A lone tryptophan sits in one of the target's helices, a turn away from an arginine, and together they offer a binder a broad ring and a positive charge. The target is a polymorphic toxin type 43 domain-containing protein from Burkholderiaceae, possibly just one domain of it, and the binder is an antibody Fv. All structures here, and all gains, losses and ties, are estimated by computation rather than measured.

Target: MKNYYPSGGGVEFVYDPTTSTFAVGAPKAGLFDGSPHQKLVQSIGAKDGNVVGGTFSRAPDGSIITTENSGHYGQNWTPQIEKQFQEWLSKRVGVTVNHQRWGSR

Starting design: VH: EVKLVESGGGLVQPGGSLRLACATSGFTFSDYRMSWVRQPPGKALEWLGFIRNKADGETTEYSASVKGRFTISRDNSQSSLYLQMNTLRAEDSATYYCARYDFSTDTFFEYWGQGTLVTVSA VL: DIVMTQSPSSLAVSAGEKVTMNCKSSQSDDWDIVIEFHLAWYQQKPGQSPKLLIYWADERASGVPDRFTGSGSGTDFALTISSVQAEDLAVYYCKQSLLPPTFGGGTKLEIK

Computed backbone of the complex, before any changes:
């Protein structure tokens, strides 16, 4: 994870705050249907109502940039989930996580 | 003490059916996602499917190798997990384990039963 | 499906030696997903069912001795036993937990 630098402008991620379950990457056509975020949720066996989603990228200084950019799961973010996620991910990866809120949330 | 005990294995002809049970104790069964995993003699482990806990609606997911032939079910009042196996094939011969997922992440098998042997031969 | 490839398939060492065994994930046509938060190691002693050793690639399960260390990221993961003991005789499996969950083929550890 510390050495994961997705190509292009970043990749989708989902996080289930009830189980601290995280998936990131570029799911392809295959076992699951729907948007990239929906495929990631299915890959971890999570329930849609529990999940937040966004995009993941790396800054030049090595920090992680996350957004809330998800059509299906972006609306599920709260300040409490944002704090939990940022702390959880930064602890697990060992780098700073800069989370960018979507819109006027 | 957490305990998982499989039963119902045995010898069965190809095309036959068999029902395995996993009796559990030492935890609140309805709170846990449960899985079946098999291991052919001398070979690697293979995940077969899972059933979600009560709060998540007890829905199931299956591996491609058994989907349509095997059915996972649970009886929360008896703290028991079941595997109904239909249309059995020689390649289904294995030791069958039930496994309990970790409560925190629903990701890893914290506890396993001792296994029950299924032999499919003509 | 993500294929988990373990190496070596078997090894034999003397008690007290350090061993490292490897687990490598494929990126299937269906997946380009980071798996380290879904990566676990299981120990299966002869005649026994599997036992969880390591989860999240590097976290020891409850009751697992500190001589067992999980490491790795991306597609390359390792299990290290810093000073092998006689009771460590087992087959070791790595597993990824994305659907469908898949196990590696195992590494058999023997003690000389």
């Amino acid at each position: 994870m510390k050495n994961y630098y997705p190509s292009g402008g970043g990749v989708e991620f989902v996080y289930d705050p009830t189980t601290s379950t995280f998936a990131v990457g570029a799911p392809k056509a295959g076992l699951f249907d729907g948007s990239p975020h929906q495929k990631l949720v299915q890959s971890i066996g999570a329930k849609d109502g529990n999940v937040v989603g966004g995009t993941f990228s790396r800054a030049p200084d090595g920090s992680i940039i996350t957004t809330e950019n998800s059509g299906h799961y972006g609306q599920n973010w709260t300040p409490q989930i944002e704090k939990q996620f940022q702390e959880w991910l930064s602890k697990r990866v060992g780098v700073t996580v800069n989370h960018q809120r979507w819109g006027s949330r | 003490e957490v305990k998982l005990v499989e039963s119902g294995g045995g010898l069965v002809q190809p095309g036959g059916s068999l029902r395995l049970a996993c009796a559990t104790s030492g935890f609140t069964f309805s709170d846990y996602r449960m899985s079946w995993v098999r291991q052919p003699p001398g070979k690697a482990l293979e995940w077969l499917g899972f059933i979600r806990n009560k709060a998540d609606g007890e829905t199931t997911e299956y591996s491609a190798s058994v989907k349509g032939r095997f059915t996972i079910s649970r009886d929360n009042s008896q703290s028991s997990l079941y595997l109904q196996m239909n249309t059995l094939r020689a390649e289904d011969s294995a030791t069958y384990y039930c496994a309990r997922y970790d409560f925190s992440t629903d990701t890893f098998f914290e506890y396993w039963g001792q296994g029950t042997l299924v032999t499919v031969s003509a | 499906d993500i294929v988990m490839t373990q190496s070596p398939s078997s090894l034999a060492v003397s008690a007290g030696e350090k061993v490292t065994m490897n687990c490598k994930s494929s990126q299937s046509d269906d997946w380009d997903i980071v798996i380290e938060f879904h990566l676990a190691w299981y120990q299966q002693k002869p005649g026994q069912s599997p036992k969880l050793l390591i989860y999240w690639a590097d976290e020891r399960a409850s009751g697992v001795p500190d001589r067992f260390t999980g490491s790795g990221s991306g597609t390359d993961f390792a299990l290290t036993i810093s000073s092998v003991q006689a009771e460590d005789l087992a087959v070791y499996y790595c597993k990824q937990s994305l659907l469908p969950p898949t196990f590696g083929g195992g590494t058999k550890l023997e003690i000389k």

Numbering runs sequentially along each chain. At the start, light-chain Phe37 lies against that pair, target Trp88 and Arg92, and its loop, CDR-L1, hydrogen-bonds to the backbone of target Met1, Phe22, Val24, Ala26 and Lys28. Heavy-chain Arg33 and Arg52 bond to the backbone of target Gly45. Each mutant is made from, and compared with, the best design so far.

## Mutant 1

With asparagine in place of heavy-chain Arg52, tryptophan in place of heavy-chain Thr105 and histidine in place of light-chain Trp56, predicted affinity is far lower. The original residues bond to target Gly45 and Thr21 and rest on target Arg92, respectively. No reliable pose emerges, so the new contacts are unknown.

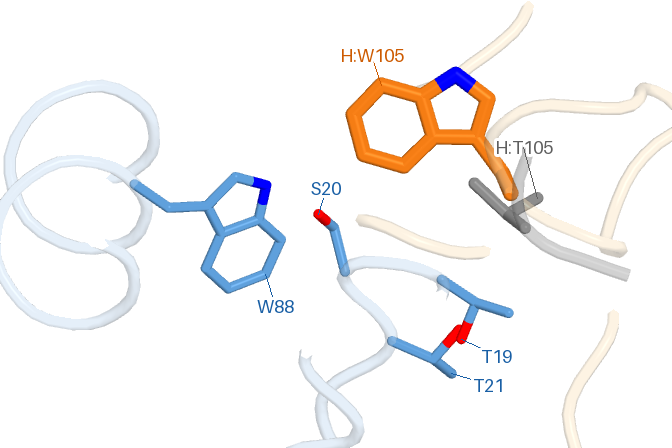
Tryptophan in place of heavy-chain Thr105 near target Thr21, with old side chains gray, new ones orange and target residues blue. Each close-up shows one of several predicted models, with close polar atoms joined by dashes; a bond that most other predictions lack is treated as absent in the text.

## Mutant 2

Glutamate in place of light-chain Asp29 and valine in place of light-chain His38 are predicted to diminish binding sharply. The pose is uncertain, but valine's side chain cannot replace the histidine's hydrogen bond to the target Phe22 backbone. Asp29 only grazes target Lys28.

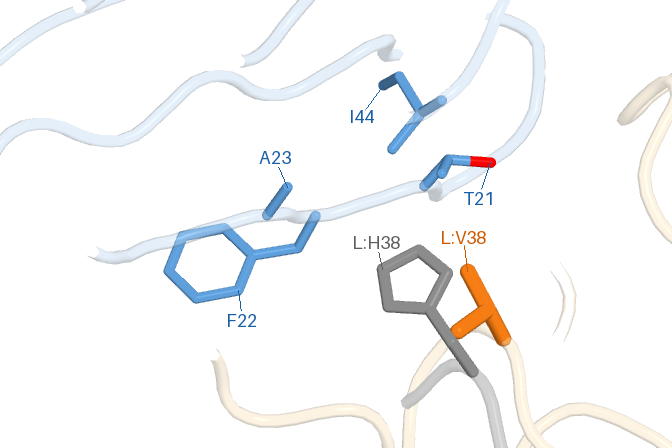
Valine in place of light-chain His38, near target Phe22 and Ala23.

## Mutant 3

Leucine in place of heavy-chain Arg52, with alanine in place of light-chain Val34, comes out far behind in the prediction. Again the model cannot place the binder confidently. Leucine has no side-chain donor for target Gly45, and alanine probably covers less of target Met1, Tyr4 and Val24.

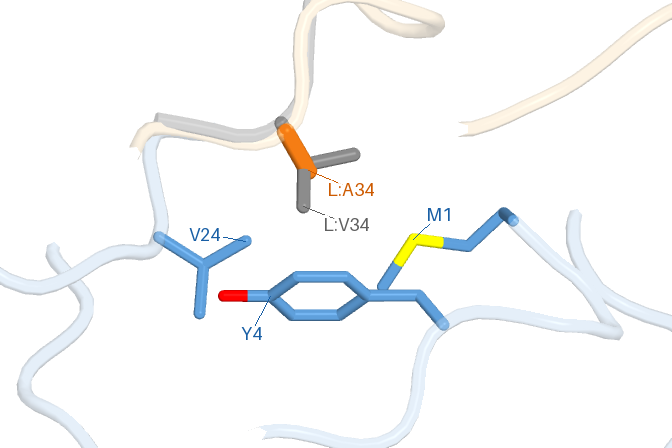
Alanine in place of light-chain Val34, with target Met1, Tyr4 and Val24.

## Mutant 4

The light chain takes lysine in place of Ser28, asparagine in place of Asp32 and leucine in place of Pro100, and the modelled interface deteriorates severely. No dependable pose results. The first two swaps make the loop more positive near target Lys28, which may be unfavorable.

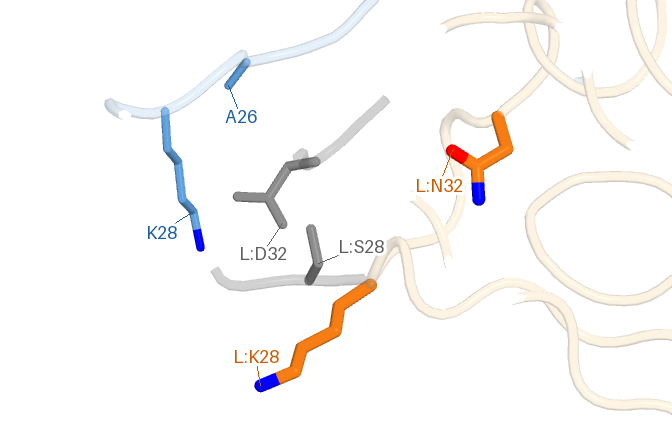
Asparagine in place of light-chain Asp32 and lysine in place of light-chain Ser28, laid onto the earlier pose by target Ala26 and Lys28.

## Mutant 5

With glutamine in place of heavy-chain Thr105, arginine in place of heavy-chain Phe108 and leucine in place of light-chain Ala57, the modelled interface improves greatly. Position 105 loses its backbone bond to target Thr21, and the other two make no lasting target contact before or after. Light-chain Phe37 gains target Val93 and light-chain Trp56 gains target Trp88, so the benefit may be indirect. This becomes the best design so far.

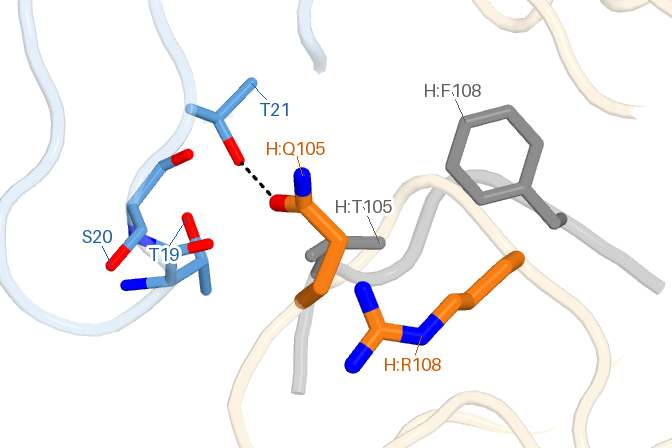
Glutamine in place of heavy-chain Thr105 and arginine in place of heavy-chain Phe108, with target Thr19 to Thr21.

## Mutant 6

Given tyrosine in place of light-chain Asp29 and tryptophan in place of light-chain Ile33, the design is predicted to bind much worse. Isoleucine nestles against target Pro27 and Leu40, whereas tryptophan only skims the area, suggesting a poor fit. Position 29 still just brushes target Lys28.

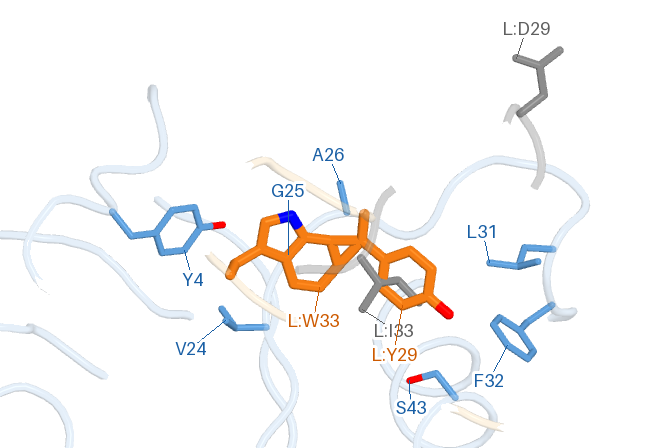
Tryptophan in place of light-chain Ile33 and tyrosine in place of light-chain Asp29, with target Val24 to Ala26 and the old binder laid onto the new pose.

## Mutant 7

Tyrosine in place of heavy-chain Phe103, threonine in place of light-chain Ile33 and tryptophan in place of light-chain Phe37 lower predicted affinity. Tyrosine gains target Thr19, and tryptophan trades target Arg92 for Phe22 and Leu89. The smaller, polar threonine loosens the hold on target Pro27 and Leu40, perhaps outweighing those gains.

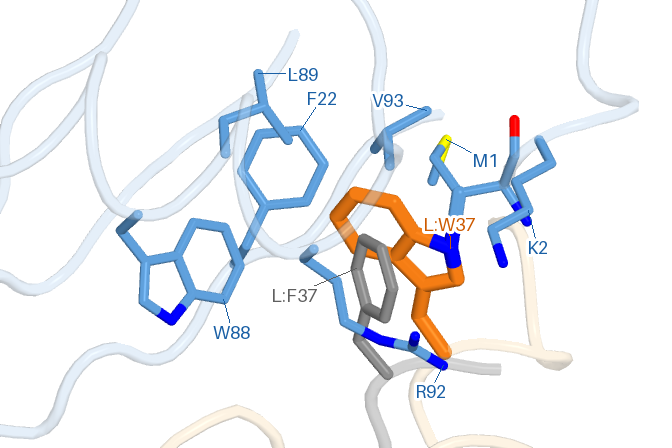
Tryptophan in place of light-chain Phe37, among target Phe22, Trp88, Leu89 and Arg92.

## Mutant 8

A light chain with aspartate in place of Glu59, phenylalanine in place of Leu98 and proline in place of Leu99 falls far behind in the prediction. The shorter aspartate loses a salt bridge to target Arg92, and proline, lacking an amide hydrogen, loses the backbone bond to target Ser43. Phenylalanine adds target Ile44, but the pose shifts and both heavy-chain bonds to target Gly45 disappear.

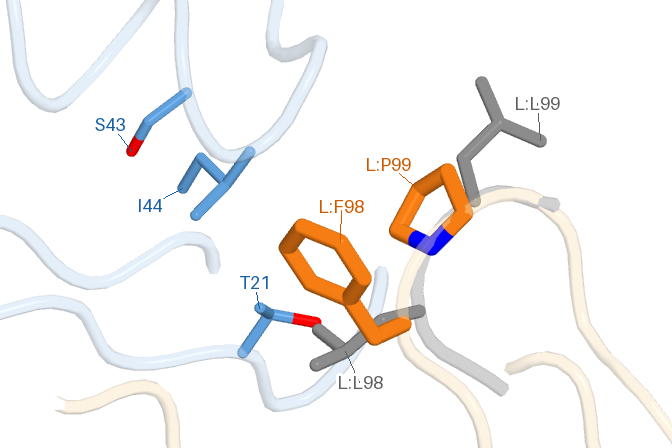
Proline in place of light-chain Leu99 and phenylalanine in place of light-chain Leu98, by target Ser43 and Ile44, with the old binder laid onto the new pose.

## Mutant 9

Predicted affinity is much lower with tyrosine in place of heavy-chain Arg33, leucine in place of heavy-chain Phe50 and glutamate in place of light-chain Asp29. Tyrosine fails to keep the arginine's bond to target Gly45, a plausible cause, and leucine loses a faint touch there. Position 29 remains marginal.

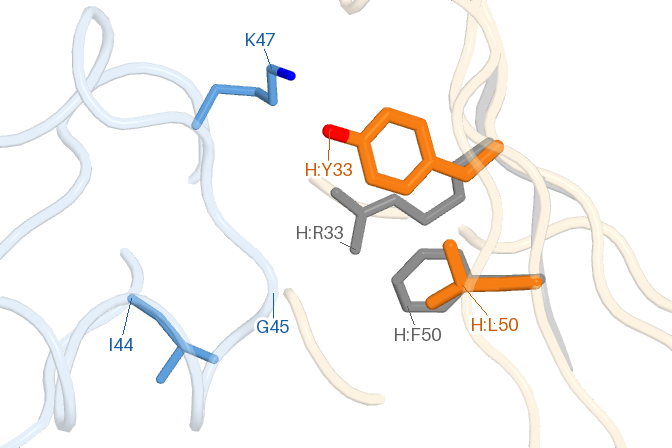
Tyrosine in place of heavy-chain Arg33 and leucine in place of heavy-chain Phe50, near target Gly45 and Lys47.

## Mutant 10

The modelled interface deteriorates with tyrosine in place of heavy-chain Asp56, isoleucine in place of heavy-chain Gln105 and isoleucine in place of light-chain Leu99. Tyrosine lies on target Ala46 and Lys47 but gives up a hydrogen bond to target Asn50 and a negative charge beside the lysine. Position 105 stays peripheral, while position 99 keeps target Ser43 and adds Phe32.

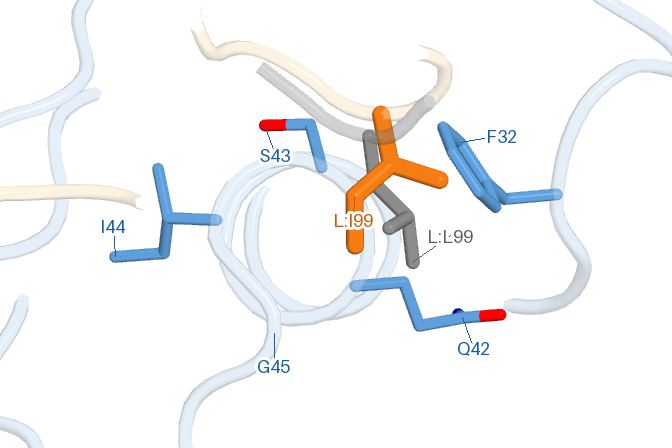
Isoleucine in place of light-chain Leu99, with target Phe32 and Ser43.

## Mutant 11

Phenylalanine in place of heavy-chain Arg52, tyrosine in place of light-chain Phe37 and methionine in place of light-chain Leu98 are predicted to diminish binding greatly. Tyrosine adds a bond to the target Arg92 backbone, and methionine reaches target Ile44. Phenylalanine still meets target Lys47 but cannot bond to target Gly45, the likeliest cost.

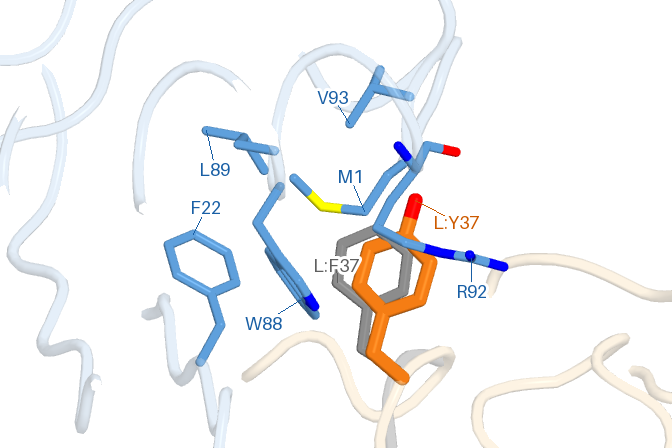
Tyrosine in place of light-chain Phe37, beside target Trp88 and Arg92.

## Mutant 12

With glycine in place of Asp32, proline in place of Ile33 and tyrosine in place of Leu98, all light-chain swaps, the design is predicted to bind worse. Glycine keeps the backbone bond to target Ala26, and tyrosine spreads onto target Ala23 and Ile44. Proline loses target Leu40, and light-chain Phe37 slips off target Arg92, suggesting a less well seated loop.

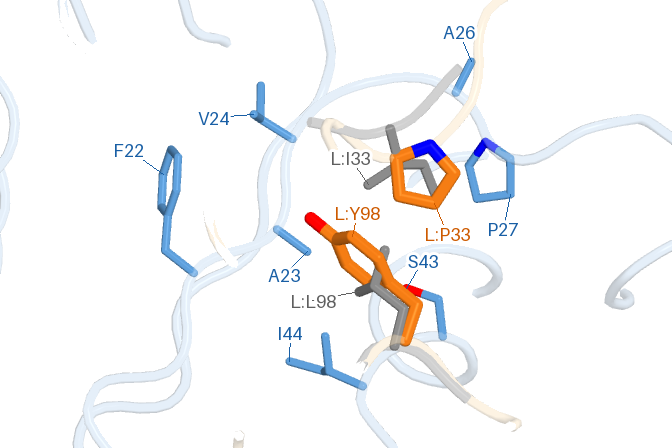
Proline in place of light-chain Ile33 and tyrosine in place of light-chain Leu98, with target Pro27, Ser43 and Ile44.

## Mutant 13

Isoleucine in place of light-chain Trp31, tryptophan in place of light-chain Val34 and phenylalanine in place of light-chain Glu36 make the modelled interface deteriorate sharply. The pose moves, and hydrogen bonds to the target Val24 and Met1 backbones vanish. The new tryptophan lands on target Ala23, Leu40 and Ser43, probably too bulky for valine's spot, while isoleucine hardly reaches target Leu31.

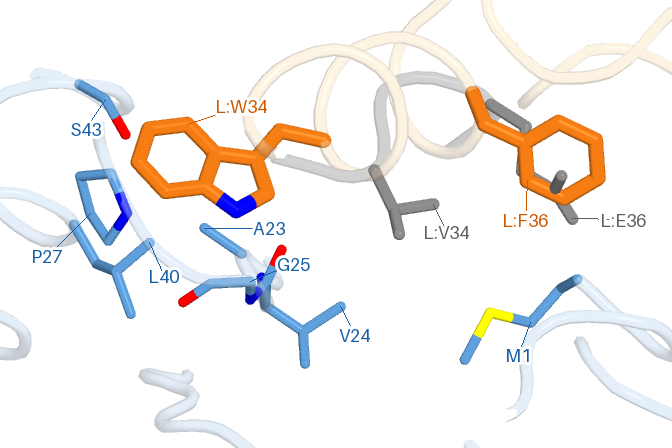
Tryptophan in place of light-chain Val34 and phenylalanine in place of light-chain Glu36, with target Met1, Val24 and Leu40.

## Mutant 14

Alanine in place of heavy-chain Asp56, tyrosine in place of heavy-chain Asp106 and isoleucine in place of light-chain Leu99 come out behind in the prediction. Alanine loses target Lys47 and Asn50, while tyrosine gains target Thr19 and isoleucine gains target Phe32. As in mutant 10, losing Asp56 is suspect, but both mutants also carry Ile99.

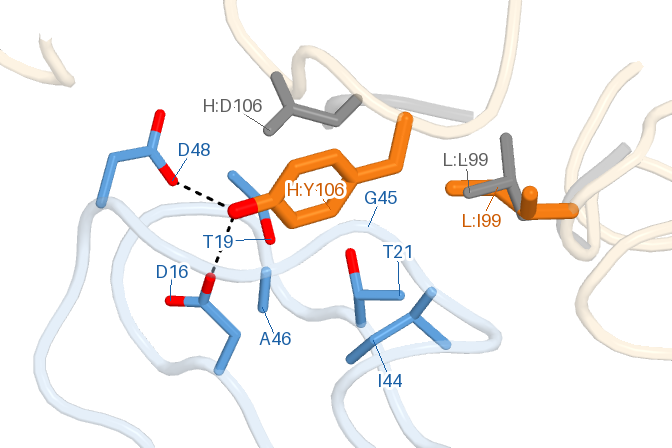
Isoleucine in place of light-chain Leu99 and tyrosine in place of heavy-chain Asp106, with target Thr19 and Ile44.

## Mutant 15

Phenylalanine in place of light-chain Trp31 and valine in place of light-chain Trp56 are predicted to boost binding. Phenylalanine keeps target Leu31 but drops Phe32 and Ser43, and valine largely leaves target Ser20, Trp88 and Arg92. Although heavy-chain Phe103 settles onto target Thr19, the contacts do not explain the gain. Both swaps carry forward.

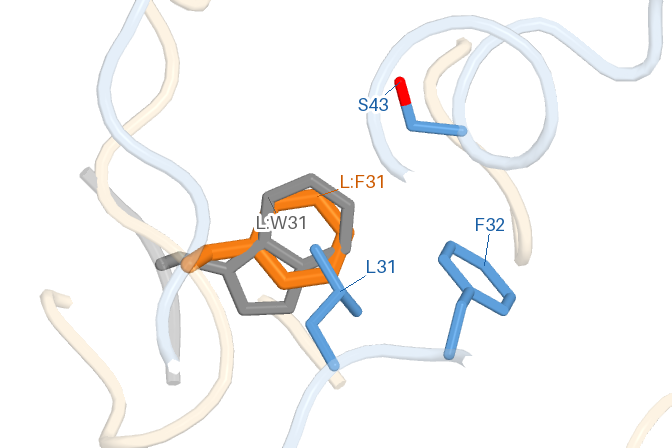
Phenylalanine in place of light-chain Trp31, with target Leu31, Phe32 and Ser43.

## Mutant 16

With arginine in place of heavy-chain Phe109, glutamate in place of light-chain Asp30 and tryptophan in place of light-chain Val56, predicted affinity is higher. The restored tryptophan again covers target Ser20, Trp88 and Arg92, a plausible source of the gain. Position 109 has no steady target contact either way, and glutamate sits more loosely on target Leu31. All three swaps are kept.

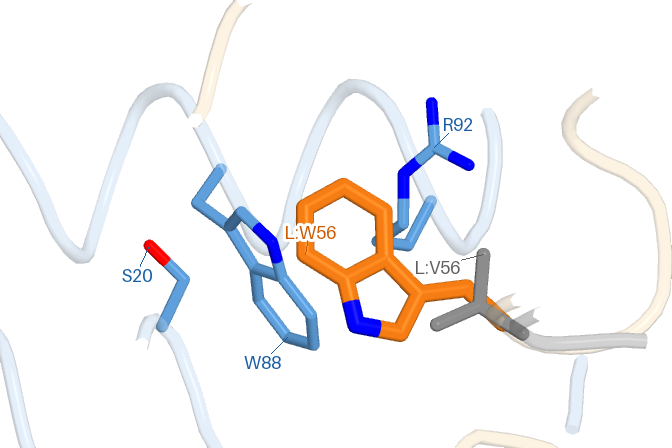
Tryptophan in place of light-chain Val56, against target Ser20, Trp88 and Arg92.

## Mutant 17

Methionine in place of heavy-chain Phe103, glutamine in place of light-chain Ser28 and tyrosine in place of light-chain Phe37 leave predicted affinity about level. Methionine rests on target Thr19, and glutamine loses a glancing contact with target Lys28. Tyrosine again bonds to the target Arg92 backbone and appears tolerated, but no swap is kept.

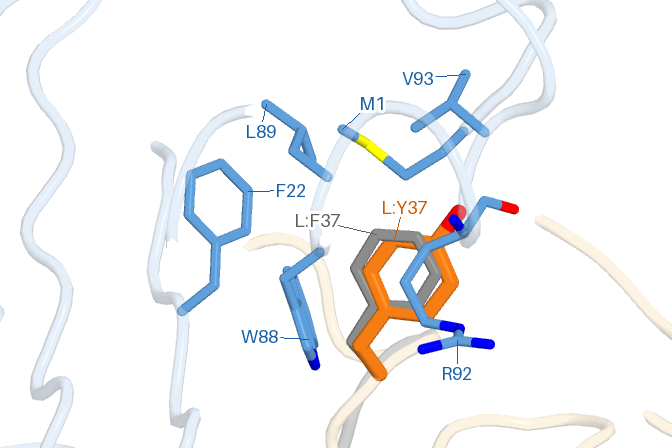
Tyrosine in place of light-chain Phe37, near target Trp88, Arg92 and Val93.

## What the predictions favor

Mutant 16 is the overall best, predicted to bind far better than the start. It carries heavy-chain Gln105, Arg108 and Arg109 and light-chain Glu30, Phe31 and Leu57, none tested alone.

Final design: VH: EVKLVESGGGLVQPGGSLRLACATSGFTFSDYRMSWVRQPPGKALEWLGFIRNKADGETTEYSASVKGRFTISRDNSQSSLYLQMNTLRAEDSATYYCARYDFSQDTRREYWGQGTLVTVSA VL: DIVMTQSPSSLAVSAGEKVTMNCKSSQSDEFDIVIEFHLAWYQQKPGQSPKLLIYWLDERASGVPDRFTGSGSGTDFALTISSVQAEDLAVYYCKQSLLPPTFGGGTKLEIK

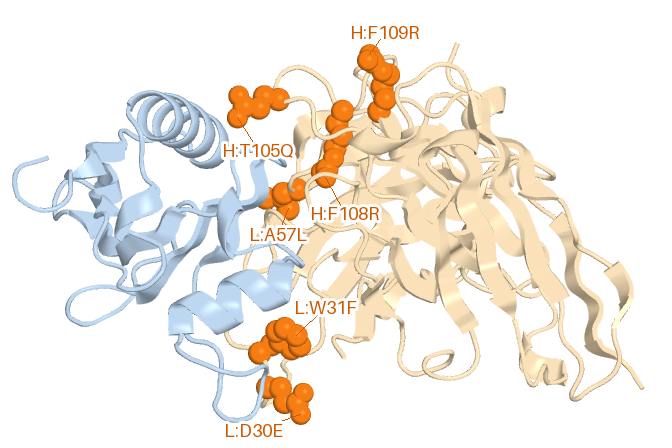
The final complex, with the target pale blue, the binder pale orange and side chains that differ from the start as orange spheres.

The predictions favor partners for the target's exposed backbone: arginines at heavy-chain 33 and 52 for target Gly45, light-chain Glu36 and His38 for target Met1 and Phe22, and main-chain bonds from light-chain 32, 34 and 99 to target Ala26, Val24 and Ser43. Around target Trp88 and Arg92, they favor phenylalanine or tyrosine at light-chain 37, probably tryptophan at light-chain 56, and glutamate's reach at light-chain 59. Compact, branched hydrophobic side chains suit light-chain 33 and 34, and aspartate suits heavy-chain 56, beside target Lys47 and Asn50.

Avoid replacing those arginines, putting tryptophan or smaller residues at light-chain 33 or 34, or putting proline at light-chain 99, bearing in mind that each was tested alongside other swaps. Extra contact does not by itself raise predicted affinity, especially where a hydrogen bond is lost along the way.